A minibinder against an HxlR family transcriptional regulator

The binder covers an arginine-rich surface of an HxlR family transcriptional regulator from Microbacteriaceae. The patch runs across helices, neighbouring strands and a proline-rich loop. The binder, 92 residues long, meets it mainly through its first helix.

Target sequence: MTITDASARRPATPADLSDTAAGFDACDAPPACDVENSEARIVRDLLSRVGDKWSLLVIRMLHEHAMRFTELHRSIDGISHRMLTQTLRNLERDGLVSRTSYPEIPPRVEYAATDLGRSLALPVLGLVEWASANHASITSARDAFDAARD

Starting binder: GYYQDENGNLVVGEEPLPGETEEEFEARERAIDFYYNAIINIMFAESLEELEKARAEFLKAVAADPALKKVLTKKVRDRFQKEVDKQAENLQ

The predicted pose of the binder on its target:
Amino acid sequence: MTITDASARRPATPADLSDTAAGFDACDAPPACDVENSEARIVRDLLSRVGDKWSLLVIRMLHEHAMRFTELHRSIDGISHRMLTQTLRNLERDGLVSRTSYPEIPPRVEYAATDLGRSLALPVLGLVEWASANHASITSARDAFDAARD
Amino acid sequence: GYYQDENGNLVVGEEPLPGETEEEFEARERAIDFYYNAIINIMFAESLEELEKARAEFLKAVAADPALKKVLTKKVRDRFQKEVDKQAENLQ
């Protein structure tokens, strides 16, 4: 068994879904359009998570260890309790964080990154490395642009 | 230390308050954890039935546990009820 099957690894593209829809009866709702709309929204939502520093910081803190709410709040400088509650719920809804309740007194709740949540760390690290390597070039271009405008 | 800000939000310090034992500090942290997880359950309840269940579970736990009641004072419980009322309105 190999993991190098490029066609199996690559998700269905819009063209692939269009071909699939063309091969089926014209049903009440075009399947390819529904899949593409749903996928595009999911991708946009996930890209919003990548752009949300609180979400990334929570996933980073949970990468190695499960943590309680108060541990997370203490570990993430500047996050409000309301922002943390919203962030945890959104990450749980997206399947990036799991929530486990243990029957203690009072019940103990722990959060952990899921396998999906941990897999996000690699793409994010790549972006951070790119930004670190290119920040001077970006700054220079920005300065040149601003100087040309007066 | 342990702090409650001017708005009644429970703020967890990194160390015990003056005169607080480690066991007391851990109990207080567990109470604050319990509170914010109860707030999450309230804020994201999807039905009046879920909301009432979450409210009842919180109040029952506090009533049964003096350590929780010590930290989760009447002022804090009143704020919890405001969140319940707000979510009930949203669900109607």

The structures and binding changes described here all come from computation, and none has been observed experimentally. Every swap is in the binder, and each variant is built on and compared with the best design so far.

D33G+F44L is predicted to be deleterious and is dropped. In the first helix, D33 forms a salt bridge with target R68 and hydrogen bonds to the T70 side chain and the F69 and T70 backbone, while F44 lies against target R89. Glycine cannot supply those polar contacts, but the variant has no reliable placement, and either swap could contribute.

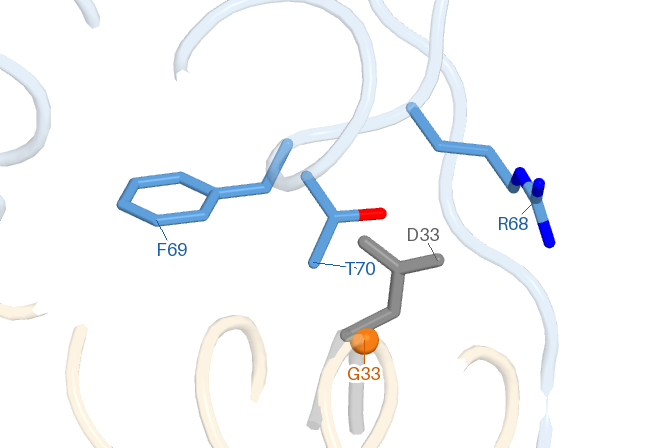
D33G, overlaid on the earlier pose near target R68, F69 and T70, with the old side chain gray, the new orange and the target blue. Throughout, dashed lines are the polar contacts of just the one model drawn; only those that persist from model to model count as bonds in the text.

R79N is predicted to be beneficial and is carried forward. Neither side chain at this fourth-helix position touches the target consistently, so contacts do not explain the gain. Shedding a positive charge may suit such a basic partner.

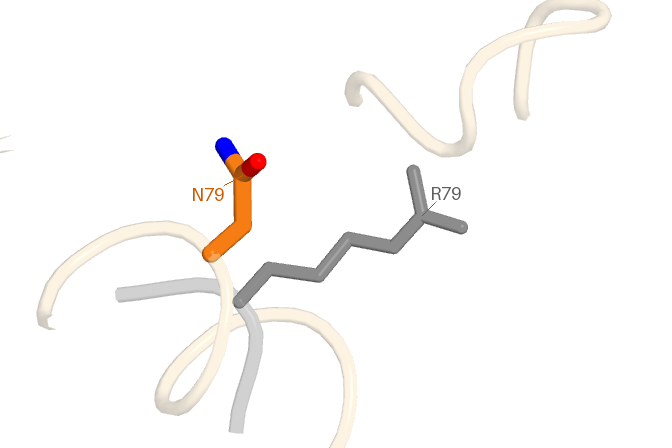
R79N, with no target residue close enough to draw.

For V11E+I40V the prediction is neutral, and neither swap is kept. In the loop before the first helix, glutamate rests on target H81, which valine only grazed. On the helix, V40 keeps target T85 but exchanges L88 for R99. Binder D33 also loses its salt bridge, so small gains and losses may cancel.

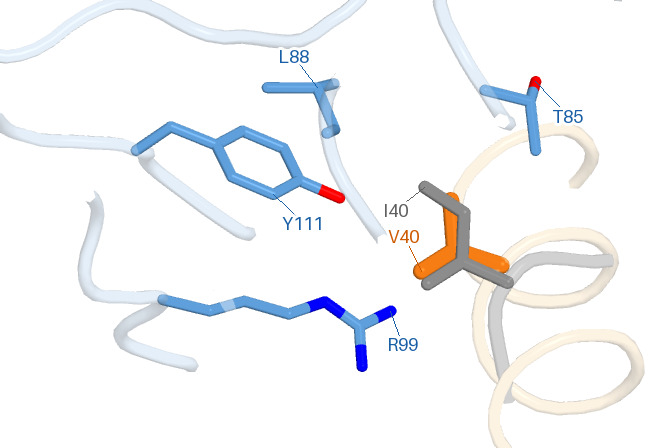
I40V with target T85, L88, R99 and Y111.

Y2A+I40A is predicted to be beneficial and becomes the best design so far. Loop position 2 has no lasting target contact either way. Alanine at 40 gives up target L88 and only brushes T85, while binder M43 gains target R82 and binder F44 gains T85 and Q86. The smaller side chain may let the helix settle differently, although hydrogen bonds to target R99 are lost and the swaps cannot be separated.

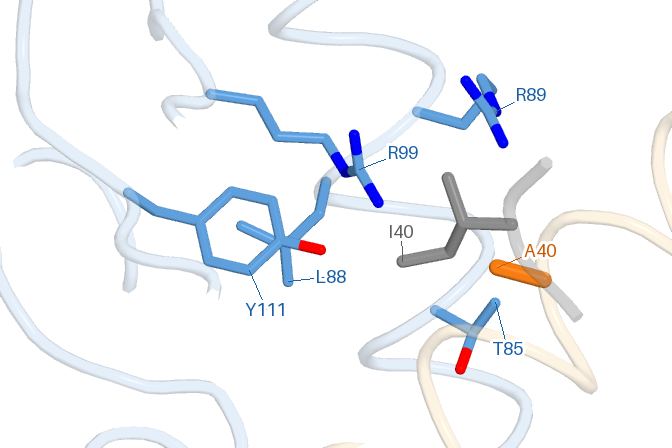
I40A with target T85, L88, R89, R99 and Y111.

F34R+F44Y is predicted to be deleterious and is set aside. F34 lies against target P106 and P107; arginine instead hydrogen-bonds to their backbone, still touches P106 and pairs with target E104. Y44 keeps the phenylalanine's partners. The new polar contacts may be poor compensation for a ring against the prolines, though the added hydroxyl at 44 could also matter.

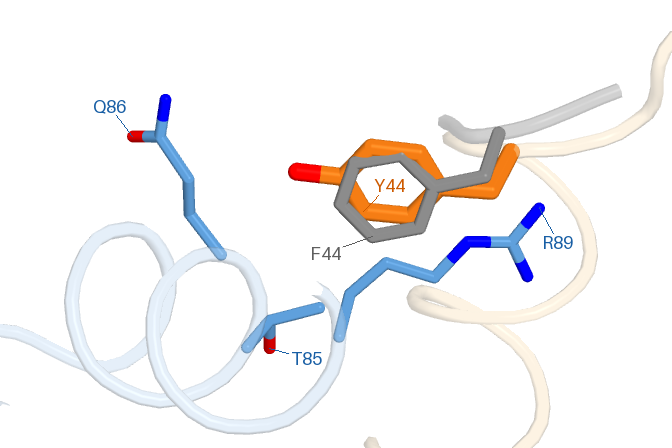
F44Y with target T85, Q86 and R89.

E14T+D33F is predicted to be strongly deleterious, and the model cannot place the variant with confidence. Loop residue E14 had rested against target R74, and phenylalanine at 33 cannot reproduce the aspartate's salt bridge or hydrogen bonds. Both swaps also remove negative charge facing arginines. Neither is kept.

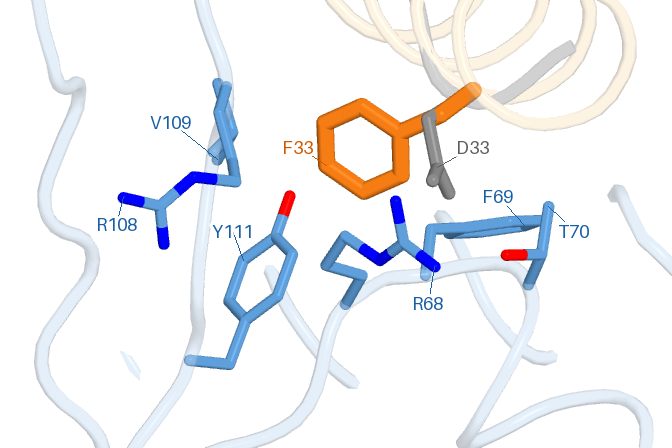
D33F, overlaid on the earlier pose near target R68, F69, T70 and Y111.

On its own, N41Y is predicted to be strongly deleterious and is discarded. This first-helix asparagine has no persistent contact at this stage, whereas tyrosine reaches target R99. Binder V12 gains target H81 and binder F44 loses target T85. The ring may disturb the seating of the helix, but the contacts hardly explain so large a penalty.

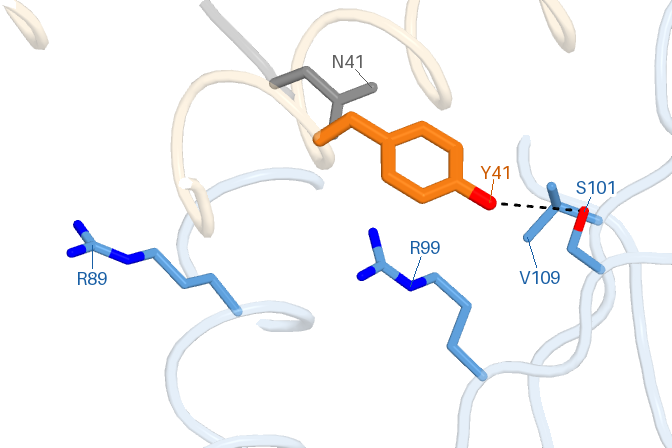
N41Y with target R89, R99, S101 and V109.

A40I+M43Q comes out neutral in the prediction, leaving the best design so far unchanged. Isoleucine regains target T85 and L88, and the binder's hydrogen bonds to R99 return. Position 43, a turn along the helix, moves from target R82 and T85 to R89. Alanine at 40 thus appears dispensable, at least alongside Q43.

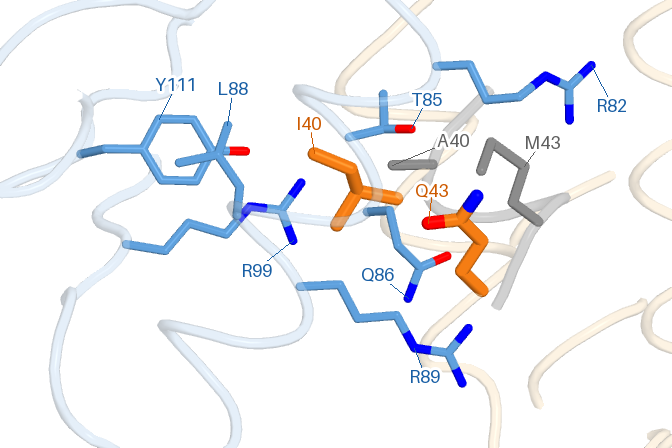
A40I+M43Q with target R82, T85, L88, R89 and R99.

D33A is predicted to be strongly deleterious and is not kept. With only this swap, the model no longer finds a dependable binding arrangement. Alanine suits a helix well, so the likely cause is the missing carboxylate, which tied the binder to target R68, F69 and T70.

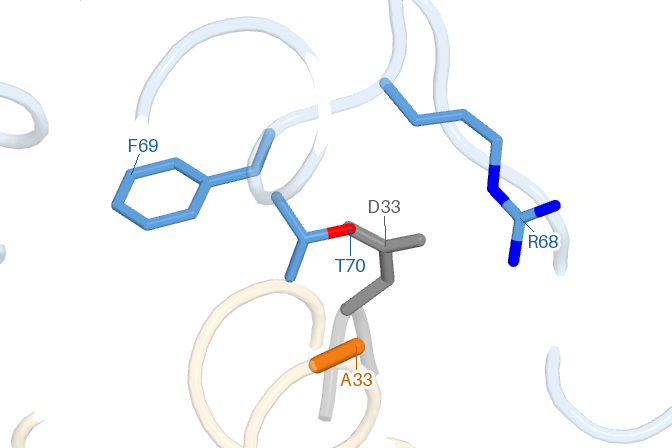
D33A, shown with target R68, F69 and T70.

The prediction for F34V is strongly deleterious, so phenylalanine stays. Valine retains target P106 but loses P107, and farther along the helix binder M43 and F44 lose target T85. An aromatic face stacks well against proline rings, and a short, branched side chain probably cannot cover both.

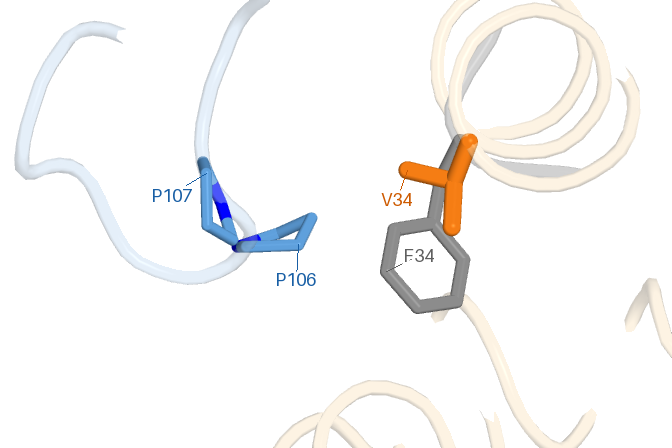
F34V with target P106 and P107.

R30M+N37D is predicted to be beneficial, and both first-helix swaps are adopted. R30 only skimmed target R68 and P106, whereas methionine settles against P106. N37 touched target V109 and hydrogen-bonded to Y111; aspartate trades these for salt bridges with R89 and R99. Binder N41 also gains a hydrogen bond to target R89. Both swaps make the binder more negative, and either could account for the gain.

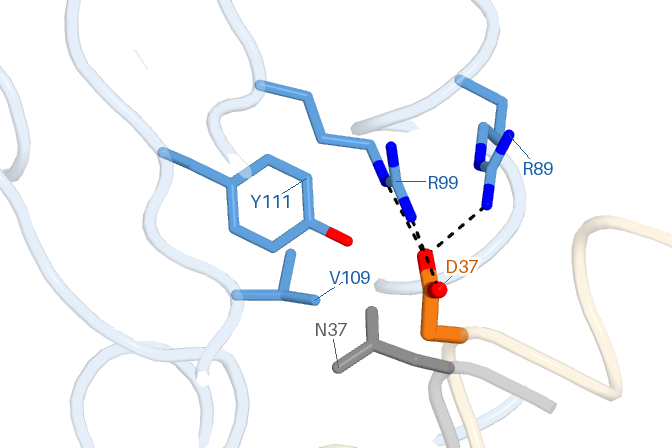
N37D with target R89, R99, V109 and Y111.

E26R+Y36W is predicted to be beneficial and gives the new best design so far. Both sit in the first helix. Position 26 loses its salt bridge with target R68 and finds no regular partner. Tryptophan keeps the tyrosine's contacts with target F69 and H81 and extends to R82, while binder V11 closes against H81. The broader ring is the likelier source of the gain, though it is not tested alone.

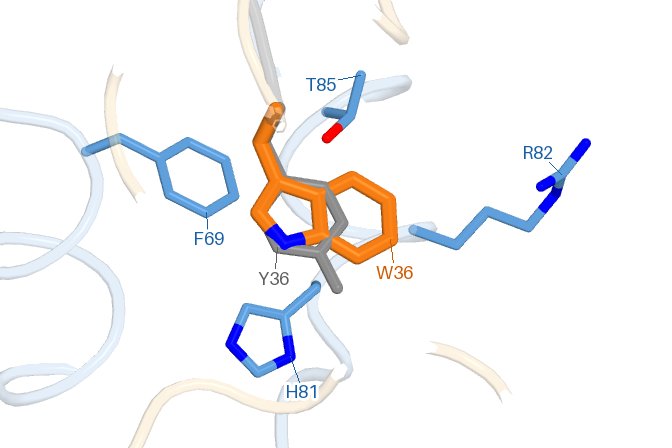
Y36W with target F69, H81, R82 and T85.

D33F+M43L is predicted to be strongly deleterious and is dropped. Phenylalanine lies against target F69, R99, V109 and Y111, but the polar links to R68 and T70 vanish, and binder V12 loses target T70 and H81. Leucine keeps the methionine's partners, R82 and Q86. As with D33A, the missing carboxylate is the probable cause, and hydrophobic contact seems no substitute.

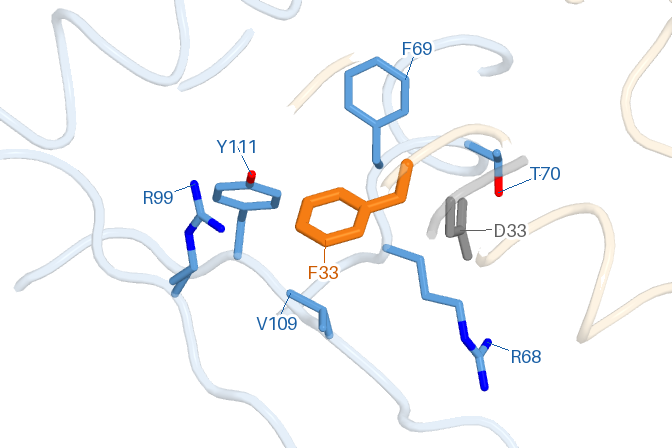
D33F with target R68, F69, T70, R99, V109 and Y111.

E29M is predicted to be neutral and is not adopted. This first-helix glutamate bridges target R68 and R74, whereas methionine rests on T70, and the backbone of binder E14 picks up a hydrogen bond to R74. These salt bridges appear replaceable, unlike the contacts of binder D33.

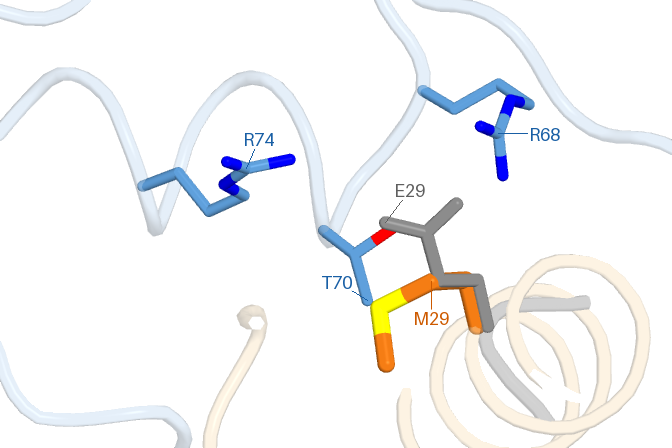
E29M with target R68, T70 and R74.

M30R+W36Y is predicted to be deleterious, so the best design so far stands. Both swaps restore starting residues. Arginine makes only glancing contact with target P106, tyrosine no longer reaches R82, and binder V11 loses target H81. This supports M30 and W36 as a pair without dividing the credit.

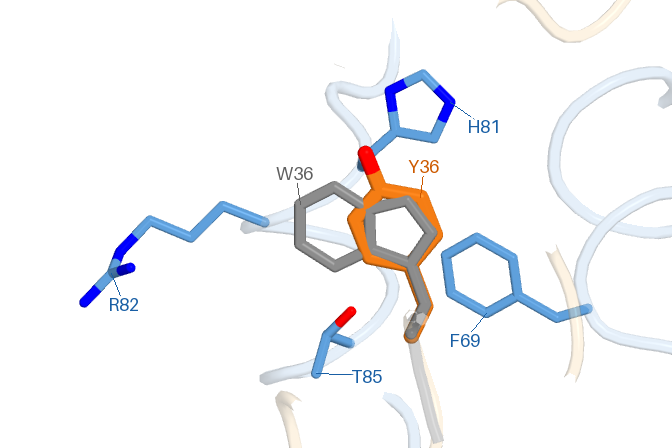
W36Y with target F69, H81, R82 and T85.

For D33Q+W36L the prediction is strongly deleterious, with no trustworthy placement, and neither swap is retained. Glutamine can hydrogen-bond but is longer than aspartate and has no charge to offer target R68. Leucine lacks the broad ring that spanned target F69, H81 and R82. Either loss might be enough.

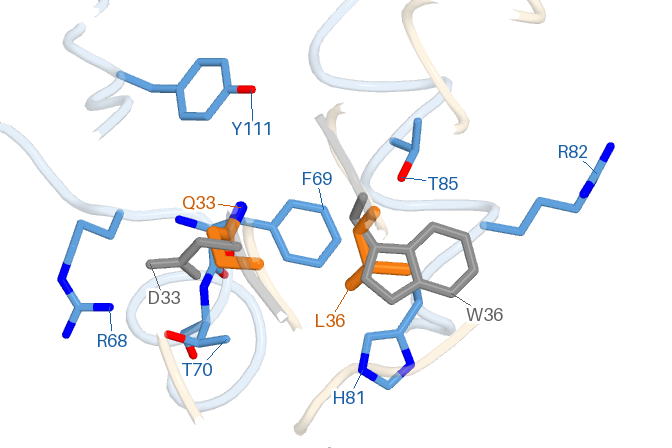
D33Q+W36L, overlaid on the earlier pose near target R68, F69, T70, H81 and R82.

F44D+L68Y is predicted to be deleterious and is set aside. Aspartate forms a salt bridge with target R89 but loses the ring's contact with Q86, and binder M43 leaves target R82. In the binder's third helix, tyrosine touches target P106 just as leucine did. Lost packing at 44 may outweigh the charge pair, though the bulkier Y68 could contribute.

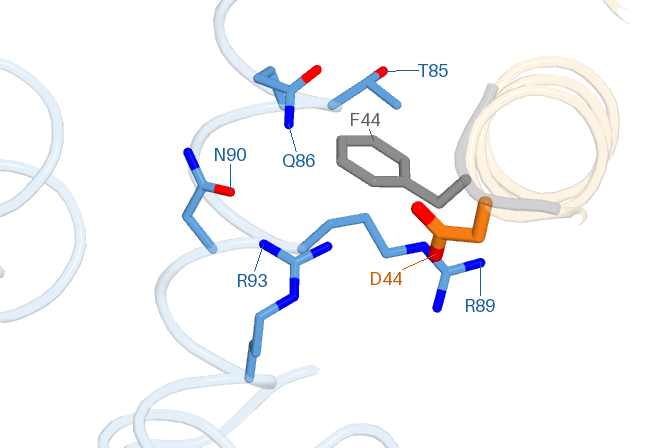
F44D with target T85, Q86, R89, N90 and R93.

F44L+E83G is predicted to be strongly deleterious and is discarded. Leucine keeps target R89 but loses Q86. Glycine removes the fourth helix's salt bridge with target R82 and may loosen that helix. The binder shifts on the target, with its M43 moving from R82 to R89 and its N41 losing the hydrogen bond to R89. Either swap could drive the shift.

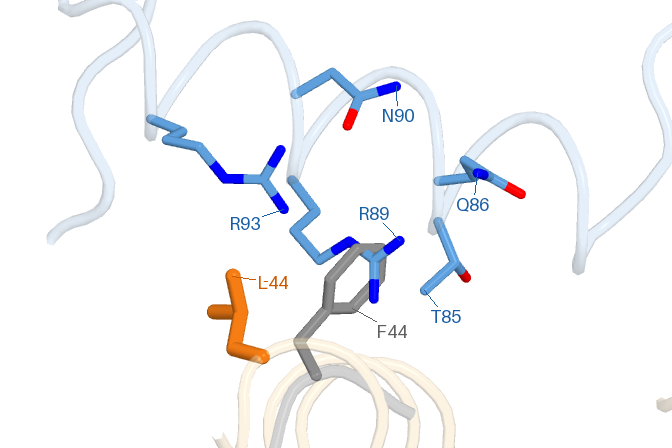
F44L with target T85, Q86, R89, N90 and R93.

The best design overall carries Y2A+E26R+R30M+Y36W+N37D+I40A+R79N. It is predicted to bind far better than the start, and its modelled interface is confident.

Final binder: GAYQDENGNLVVGEEPLPGETEEEFRAREMAIDFYWDAIANIMFAESLEELEKARAEFLKAVAADPALKKVLTKKVRDNFQKEVDKQAENLQ

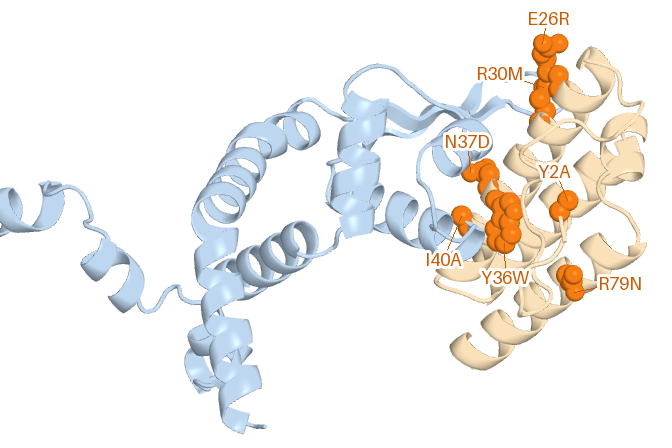
The final complex, with the target pale blue, the binder pale orange and side chains that differ from the start as orange spheres.

The predictions favor, above all, an aspartate at binder position 33 to engage target R68 and T70, and a phenylalanine at 34 against target P106 and P107. Every variant replacing either fares worse, including single swaps. Position 41 appears to prefer a compact asparagine, which ends up hydrogen-bonded to target R89, over tyrosine.

On the evidence of paired swaps, they also favor methionine at 30 against target P106, tryptophan at 36 across target F69, H81 and R82, and aspartate at 37 facing target R99. Phenylalanine at 44, against target Q86 and R89, and glutamate at 83, paired with target R82, are worth retaining, though neither is isolated. Binder positions 29 and 40 look more tolerant.

Negative charge often suits this basic surface in the model, but extra salt bridges do not guarantee a gain. The changes to avoid are removing the carboxylate at 33, adding a bulky ring at 41, and trading the binder's interface rings for smaller or charged side chains.